This site asks a binder to handle two kinds of surface at once. A helical patch sets small alanines and a proline beside long, charged arginines, while the adjoining strand mixes polar and hydrophobic side chains along a backbone able to hydrogen bond. The target is an antibiotic biosynthesis monooxygenase from Alphaproteobacteria, and the binder is a 125-residue nanobody. All structures and outcomes here are computed, not measured, and real binding may differ.

Target sequence: MTALTIIVEFETHEGREEEFTALIREHARKTLEEEPGCLRFEVIKPIERDGTPIPNKVMVNELYANEAAVTAHENNPRLTRVRAANAPLLKSSRLILARSLSAKTTDQGLTPQQLNASNDD

Starting nanobody: EVQLVESGGGLVQPGGSLRLSCAASRFTGEIGYEYWVRQAPGKGLEWVSEISWKNGEKKYPDSVKGRFTISRDNAKNTLYLQMNSLRPEDTAVYYCAAEVMRKEGSYIPIIFYYRGQGTLVTVSS

Folding the sequences together gives this model.
Amino acid sequence: MTALTIIVEFETHEGREEEFTALIREHARKTLEEEPGCLRFEVIKPIERDGTPIPNKVMVNELYANEAAVTAHENNPRLTRVRAANAPLLKSSRLILARSLSAKTTDQGLTPQQLNASNDD
Amino acid sequence: EVQLVESGGGLVQPGGSLRLSCAASRFTGEIGYEYWVRQAPGKGLEWVSEISWKNGEKKYPDSVKGRFTISRDNAKNTLYLQMNSLRPEDTAVYYCAAEVMRKEGSYIPIIFYYRGQGTLVTVSS
């Protein structure tokens, strides 16, 4: 059983980024609600090293439990509607499908919960 | 640059048929998906058909399934939507659209999105 990461870079038309961001955030929320095999669906904004947002660029970072979970996502009837709603807002996108090469327990930092638990004593 | 031009819209009586065409200029990549969407007056965009170039699978929402058929003539670079048993609620501006993949010196292609200007379909007595 091999978890799969999907990273998508979106380039929006000028002036359409806010509208696209709202749509993709709703898509992320519904995917997490509807698909038990979707373990993460994060909408993120690329920035310059100084923190300046890069205009007309939005990304998503998705984690799926296995190939069957990716297939279930691809077959979700809602995806066609989402694609059709998003497409007028986009100039381009690039999808990267990947497997993790890192050990989960040794390559991750502390969670916020783990950090907060240390303050008591 | 890809251009998509819809045609075949018009006024038709309920129960009638129309065939929409979408002529495309030359593509400089591989088509991934082509689809039809519509926008009724005062409404948002609603997809009404999609065809995948990977496996030829055609998809329709329940609102048009059995009445609408998407097809493509690759020699003419033209997408079609056959609309039968038309109803007043099918009145809308219809747009064709395409997702075109191009490699940019990478093993991961970039998808470019194109949509036409639309053609009006009015279904009324």
């Amino acid at each position: 059983m091999t978890a799969l990461t999907i990273i998508v870079e979106f380039e929006t038309h000028e002036g359409r980024e806010e509208e696209f961001t709202a749509l993709i955030r709703e898509h992320a929320r519904k995917t997490l609600e509807e698909e038990p095999g979707c373990l993460r669906f994060e909408v993120i904004k690329p920035i310059e090293r100084d923190g300046t947002p890069i205009p007309n660029k939005v990304m998503v970072n998705e984690l799926y439990a296995n190939e069957a979970a990716v297939t279930a996502h691809e077959n979700n009837p809602r995806l066609t509607r989402v694609r059709a709603a998003n497409a007028p807002l986009l100039k381009s996108s690039r999808l990267i499908l990947a497997r993790s090469l890192s050990a989960k327990t040794t390559d991750q930092g502390l969670t916020p919960q783990q950090l907060n638990a240390s303050n008591d004593d | 640059e890809v251009q998509l031009v819809e045609s075949g819209g018009g006024l038709v009586q309920p129960g009638g048929s129309l065939r929409l065409s979408c002529a495309a200029s030359r593509f400089t990549g591989e088509i991934g998906y082509e689809y039809w969407v519509r926008q009724a007056p005062g409404k948002g965009l609603e997809w009404v058909s999609e065809i995948s170039w990977k496996n030829g699978e055609k998809k329709y929402p329940d609102s048009v399934k059995g009445r609408f058929t998407i097809s493509r003539d690759n020699a003419k670079n033209t997408l079609y939507l056959q609309m039968n048993s038309l109803r007043p609620e099918d009145t809308a501006v219809y747009y064709c659209a395409a997702e075109v993949m191009r490699k940019e010196g990478s093993y991961i292609p970039i998808i470019f999105y194109y949509r036409g200007q639309g053609t009006l379909v009015t279904v009324s007595s």

Numbering is sequential along each chain and follows no antibody scheme. Initially, binder Tyr33, Tyr35, Trp47 and Glu50 face the helical patch, and the CDR3 loop runs along the strand. All substitutions are in the binder.

## Step 1: E50D, F112T, Y113R

If E50D, F112T and Y113R are applied, predicted binding drops sharply. Beforehand, binder Glu50 forms a salt bridge with target Arg83, Phe112 rests on target Ser92, and Tyr113 covers target Ala87 and Leu90. The variant cannot be placed reliably, so its contacts are unknown. A charge facing that nonpolar pair is one plausible cost. The start remains the running best.

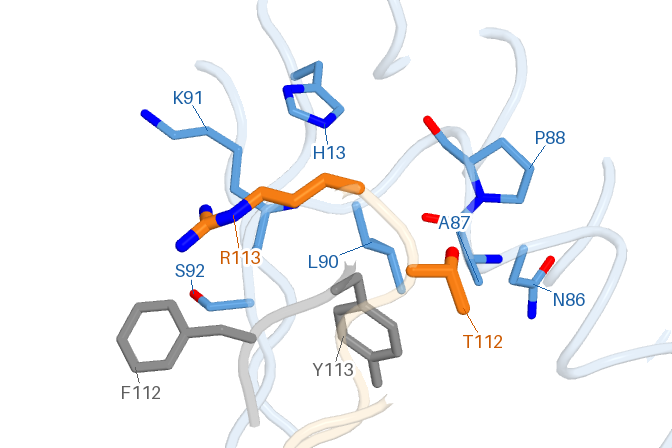
Y113R and F112T, laid onto the earlier pose near target Ala87, Leu90 and Ser92, with old side chains gray, new ones orange and target residues blue. These views use one predicted model apiece and draw its polar contacts as dashes; the discussion ignores those that don't recur across predictions.

## Step 2: I108Y, F112Y

Engineered into the running best, I108Y and F112Y tighten modelled binding. Binder Tyr108 lies against target Arg94 and Ile96, and Tyr112 against target Ser92, just as their predecessors do. These unchanged contacts do not explain the gain. Both substitutions carry forward.

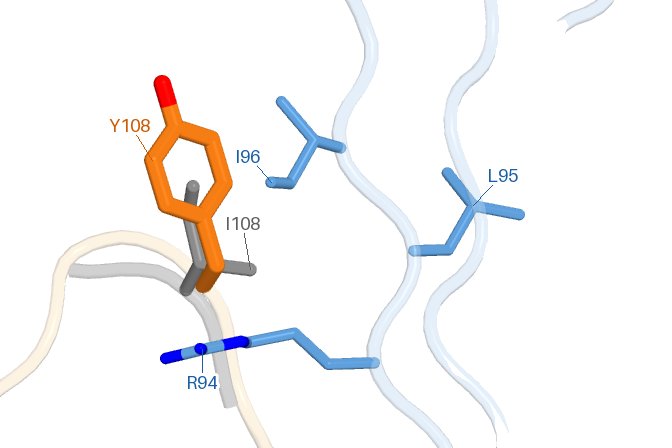
I108Y beside target Arg94, Leu95 and Ile96.

## Step 3: Y35W, I111Y

Carrying Y35W and I111Y, the binder forms a stronger predicted interaction than the running best. Where binder Tyr35 meets only target Ala84, Trp35 spans Arg83, Ala84 and Ala87. The small alanines probably leave room for a broad ring. Binder position 111 keeps its backbone hydrogen bond to target Ser93, while Lys59 gains a hydrogen bond to target Thr80 but nears the like charge of target Arg83. Both substitutions are kept, their separate contributions unknown.

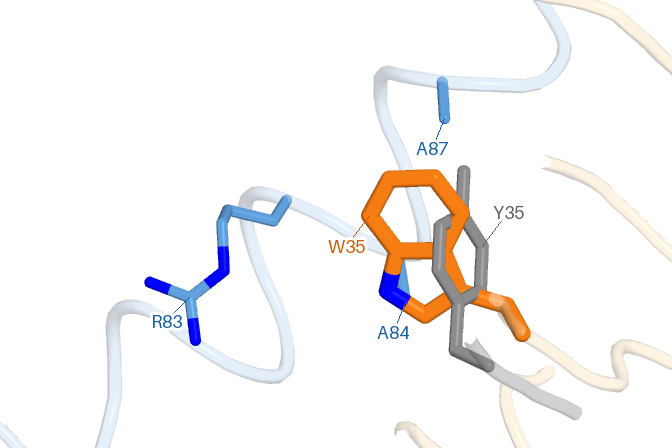
Y35W beside target Arg83, Ala84 and Ala87.

## Step 4: Y33L, E50D, Y108D

All told, the Y33L, E50D, Y108D variant is predicted to bind far more weakly. Binder Leu33 only grazes target Arg83, the shorter Asp50 loses the salt bridge to it, and Trp35 loses contact with it too. New salt bridges, from binder Asp108 to target Arg94 and from Glu99 to target Arg83, apparently cannot compensate. The variant is dropped.

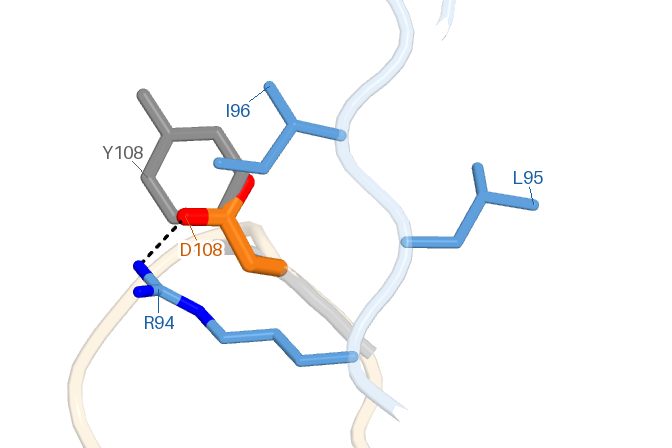
Y108D near target Arg94, Leu95 and Ile96.

## Step 5: W35Y, Y112W, Y113V

The computed verdict on W35Y, Y112W and Y113V is greatly reduced binding. No dependable bound structure emerges. Binder Trp35 and Tyr113 both cover target Ala87 in the running best, so shrinking them together may hollow out the interface, though the larger Trp112 could also contribute. None is kept.

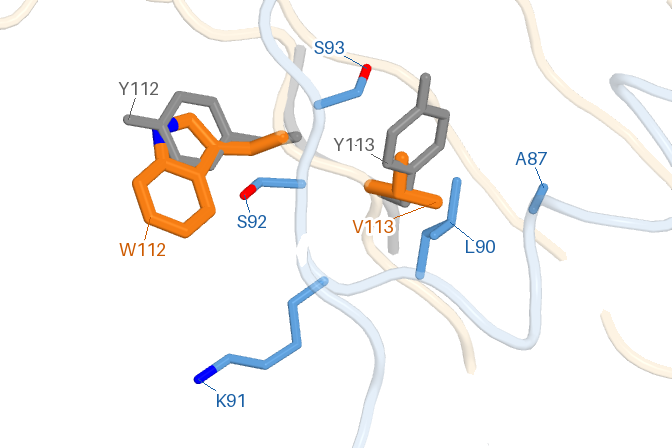
Y113V and Y112W with target Ala87 and Leu90 through Ser93.

## Step 6: Y33E, Y108F, I110E

If Y33E, Y108F and I110E are applied, predicted binding stays roughly flat. Target Arg83 gains salt bridges to binder Glu33 and Glu99 but loses the one to Glu50, which suggests an even trade. Binder Phe108 retains only target Ile96, and Glu110 leans on target Arg94 without forming a salt bridge. The running best stands.

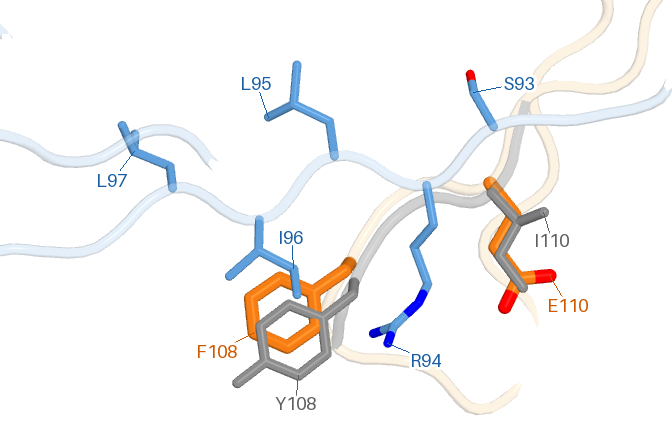
Y108F and I110E along target Ser93 through Leu97.

## Step 7: Y33V, P109I

Built into the running best, Y33V and P109I loosen modelled binding severely. Binder Val33 still contacts target Arg83, and Ile109 settles against target Arg94, which the proline hardly reaches. The contacts offer no clear cause, although valine may cover an arginine less well than an aromatic ring does. Both are discarded.

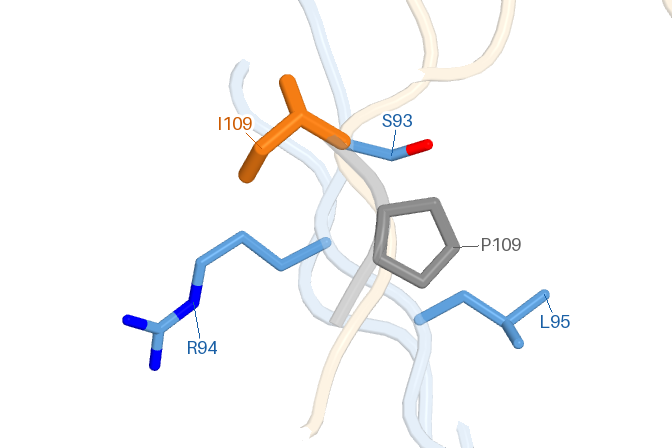
P109I near target Ser93, Arg94 and Leu95.

## Step 8: E50Y, P109D

With E50Y and P109D, the predicted interaction is much weaker than that of the running best. Binder Asp109 adds a backbone hydrogen bond to target Leu95, but neutral Tyr50 gives up the salt bridge to target Arg83, which pairs with binder Glu99 instead. Binder Trp35 loses target Arg83, and Trp47 loses target Thr80. The disruption along the helix probably outweighs the new bond, and neither substitution is kept.

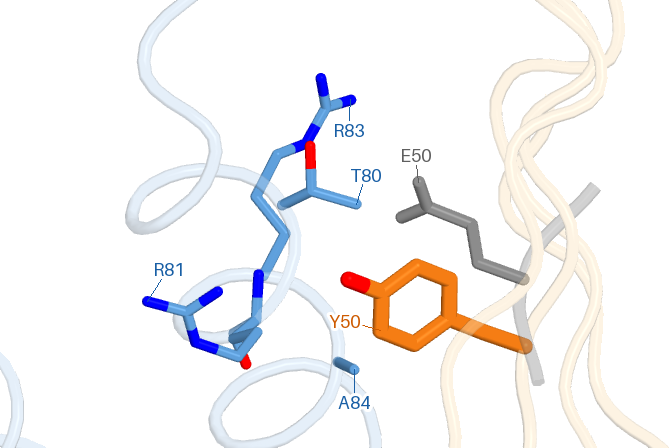
E50Y beside target Thr80, Arg81, Arg83 and Ala84.

## Step 9: P109F, I110N

Overall, the P109F, I110N variant is expected to bind about as well as the running best. Unlike proline, binder Phe109 has a backbone NH, and its main chain hydrogen bonds with that of target Leu95. However, Asn110 only brushes target Arg94, where isoleucine sits snugly. The effects may cancel, and the running best is unchanged.

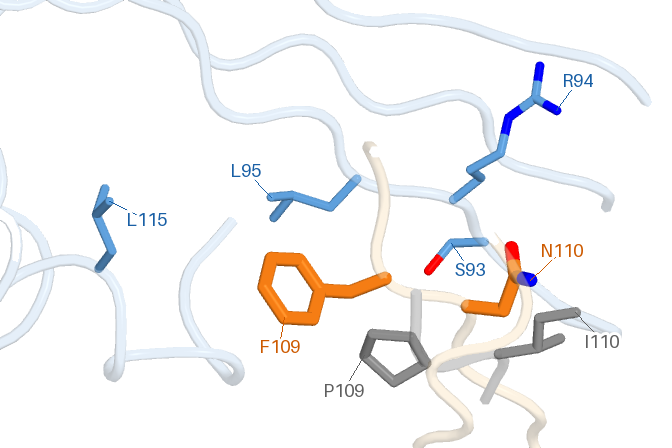
P109F and I110N near target Ser93, Arg94 and Leu95.

## Step 10: W35Y, Y113F

The verdict on W35Y and Y113F is a large fall in predicted binding. Binder Tyr35 touches the same residues as tryptophan, with a smaller ring. Phe113 keeps its packing and backbone bond but, lacking the hydroxyl, loses the hydrogen bond to target Ser93. Either change could be responsible, and both are dropped.

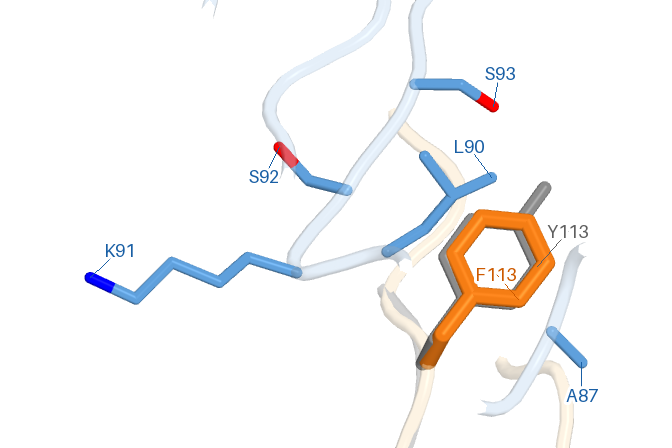
Y113F with target Ala87 and Leu90 through Ser93.

## Step 11: Y108I, P109F, I110N

If Y108I, P109F and I110N are applied, predicted binding goes up. Binder Ile108 keeps target Arg94 but not Ile96, which binder Tyr107 now covers. Phe109 both bonds to and lies against target Leu95, while Asn110 makes little contact. Binder Glu104 gains a salt bridge to target Arg94, and Tyr33 a hydrogen bond to target Arg83.

Only Y108I separates this variant from step 9, so isoleucine helps in this setting, perhaps by letting the altered loop settle along the strand. All three carry forward.

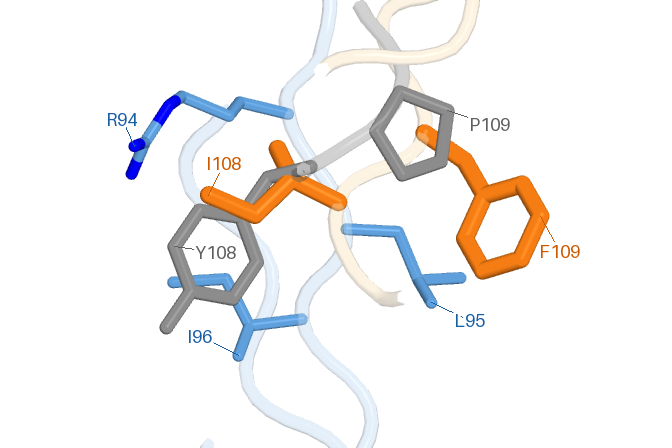
Y108I and P109F beside target Arg94, Leu95 and Ile96.

## Step 12: I108W, N110Q, Y111H

Engineered into the running best, I108W, N110Q and Y111H greatly loosen modelled binding. Binder Trp108 reaches target Ile96, and Gln110 bonds to the backbone of target Ser93. But His111 lacks the contact that Tyr111 by now makes with target Leu95. Also lost are binder Glu104's salt bridge and Tyr107's backbone bond to target Leu97, so added bulk may be displacing the loop. The variant is set aside.

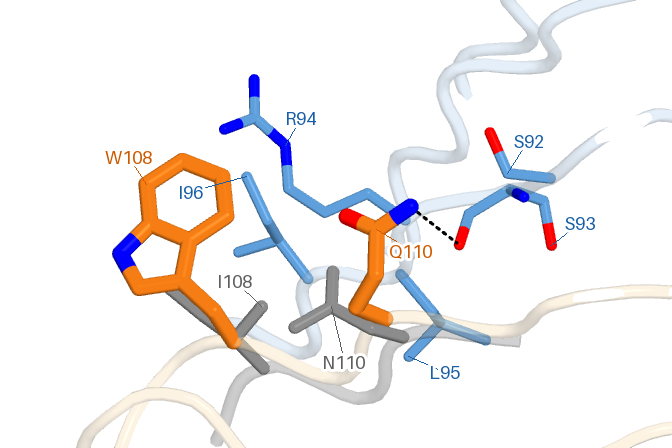
I108W and N110Q along target Ser92 through Ile96.

## Step 13: E50W, Y113L

Carrying E50W and Y113L, the binder forms a far weaker predicted interaction. Binder Trp50 takes over from Trp47 against target Thr80 and cannot form the salt bridge to target Arg83. Leu113 keeps the backbone bond to target Lys91 but loses target Ser92 and Ser93. Nonpolar bulk seems a poor replacement for these polar groups, and neither is retained.

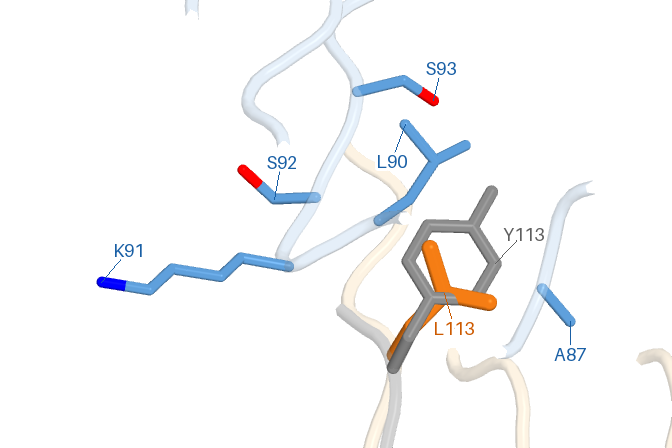
Y113L with target Ala87 and Leu90 through Ser93.

## Step 14: G32L, K59A, G105S

All told, the G32L, K59A, G105S variant is predicted to bind more strongly. Binder Ala59 gives up lysine's hydrogen bond to target Thr80 but removes a positive charge near target Arg83, plausibly easing repulsion. Binder positions 32 and 105 make no consistent target contact before or after, though replacing glycines could stiffen their loops. All three are kept, with none singled out.

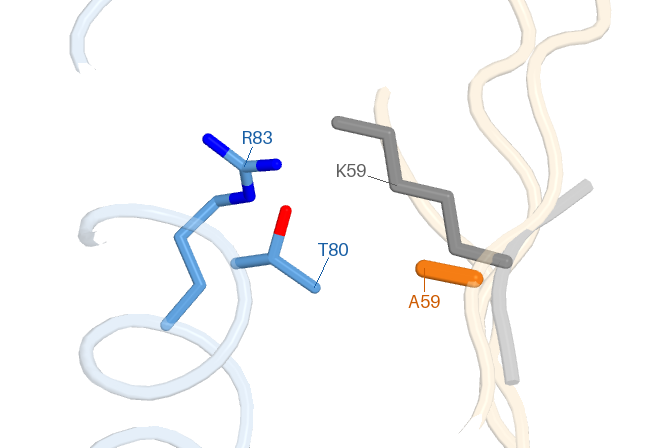
K59A near target Thr80 and Arg83.

## Step 15: A59K, I108T, Y111I

The computed verdict on A59K, I108T and Y111I is sharply reduced binding. Binder Lys59 returns a like charge to the vicinity of target Arg83. Thr108 loses target Ile96, which Ile108 contacts in the running best, and Ile111 loses target Leu95. Binder Tyr113 also loses its backbone bond to target Lys91. Repulsion and a looser hold on the strand may both matter, and the variant is dropped.

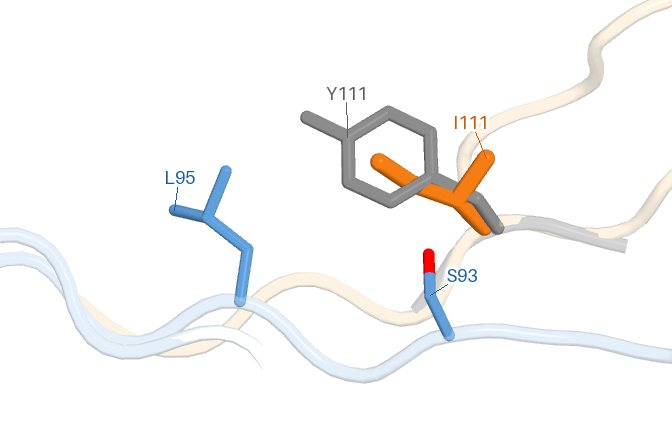
Y111I beside target Ser93 and Leu95.

## What the target wants

The overall best is the step 14 design, predicted to bind far better than the start, with a confidently modelled interface. It carries G32L, Y35W, K59A, G105S, P109F, I110N, I111Y and F112Y.

Final nanobody: EVQLVESGGGLVQPGGSLRLSCAASRFTGEILYEWWVRQAPGKGLEWVSEISWKNGEKAYPDSVKGRFTISRDNAKNTLYLQMNSLRPEDTAVYYCAAEVMRKESSYIFNYYYYRGQGTLVTVSS

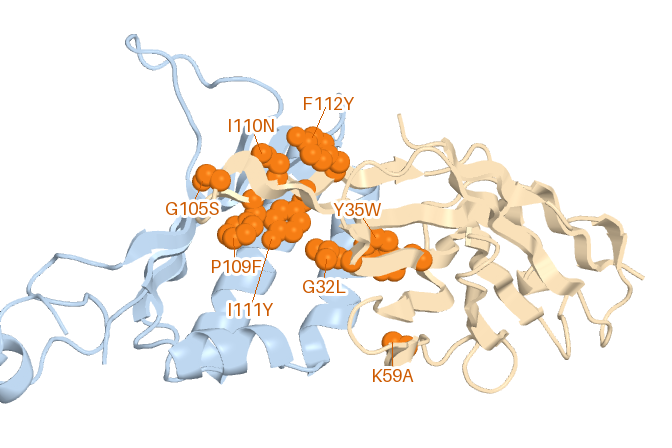
The final complex, target pale blue and binder pale orange, with side chains that differ from the start as orange spheres.

At the helix, the predictions favor broad aromatic rings and a well-placed acid. Binder Trp35 covers target Ala84 and Ala87, while Tyr33 and Glu50 engage target Arg83, with a small, neutral residue nearby at binder position 59. Framework Trp47 and Leu45, never varied, cover target Thr80 and Pro88 respectively.

At the strand, they favor backbone pairing, with binder Tyr107, Phe109, Tyr111 and Tyr113 bonded to target Leu97, Leu95, Ser93 and Lys91 in turn. These aromatic side chains add packing, as does Tyr112, and Tyr113 links strand to helix. Binder Ile108 and Glu104 give target Arg94 a nonpolar neighbor and a countercharge, while position 110 appears to need little contact.

The predictions disfavor replacing binder Glu50 or Tyr113, shrinking Trp35 or Tyr111, putting an aliphatic residue at position 33, or restoring the positive charge at position 59. Each of these cautions is an inference from substitutions made in combination.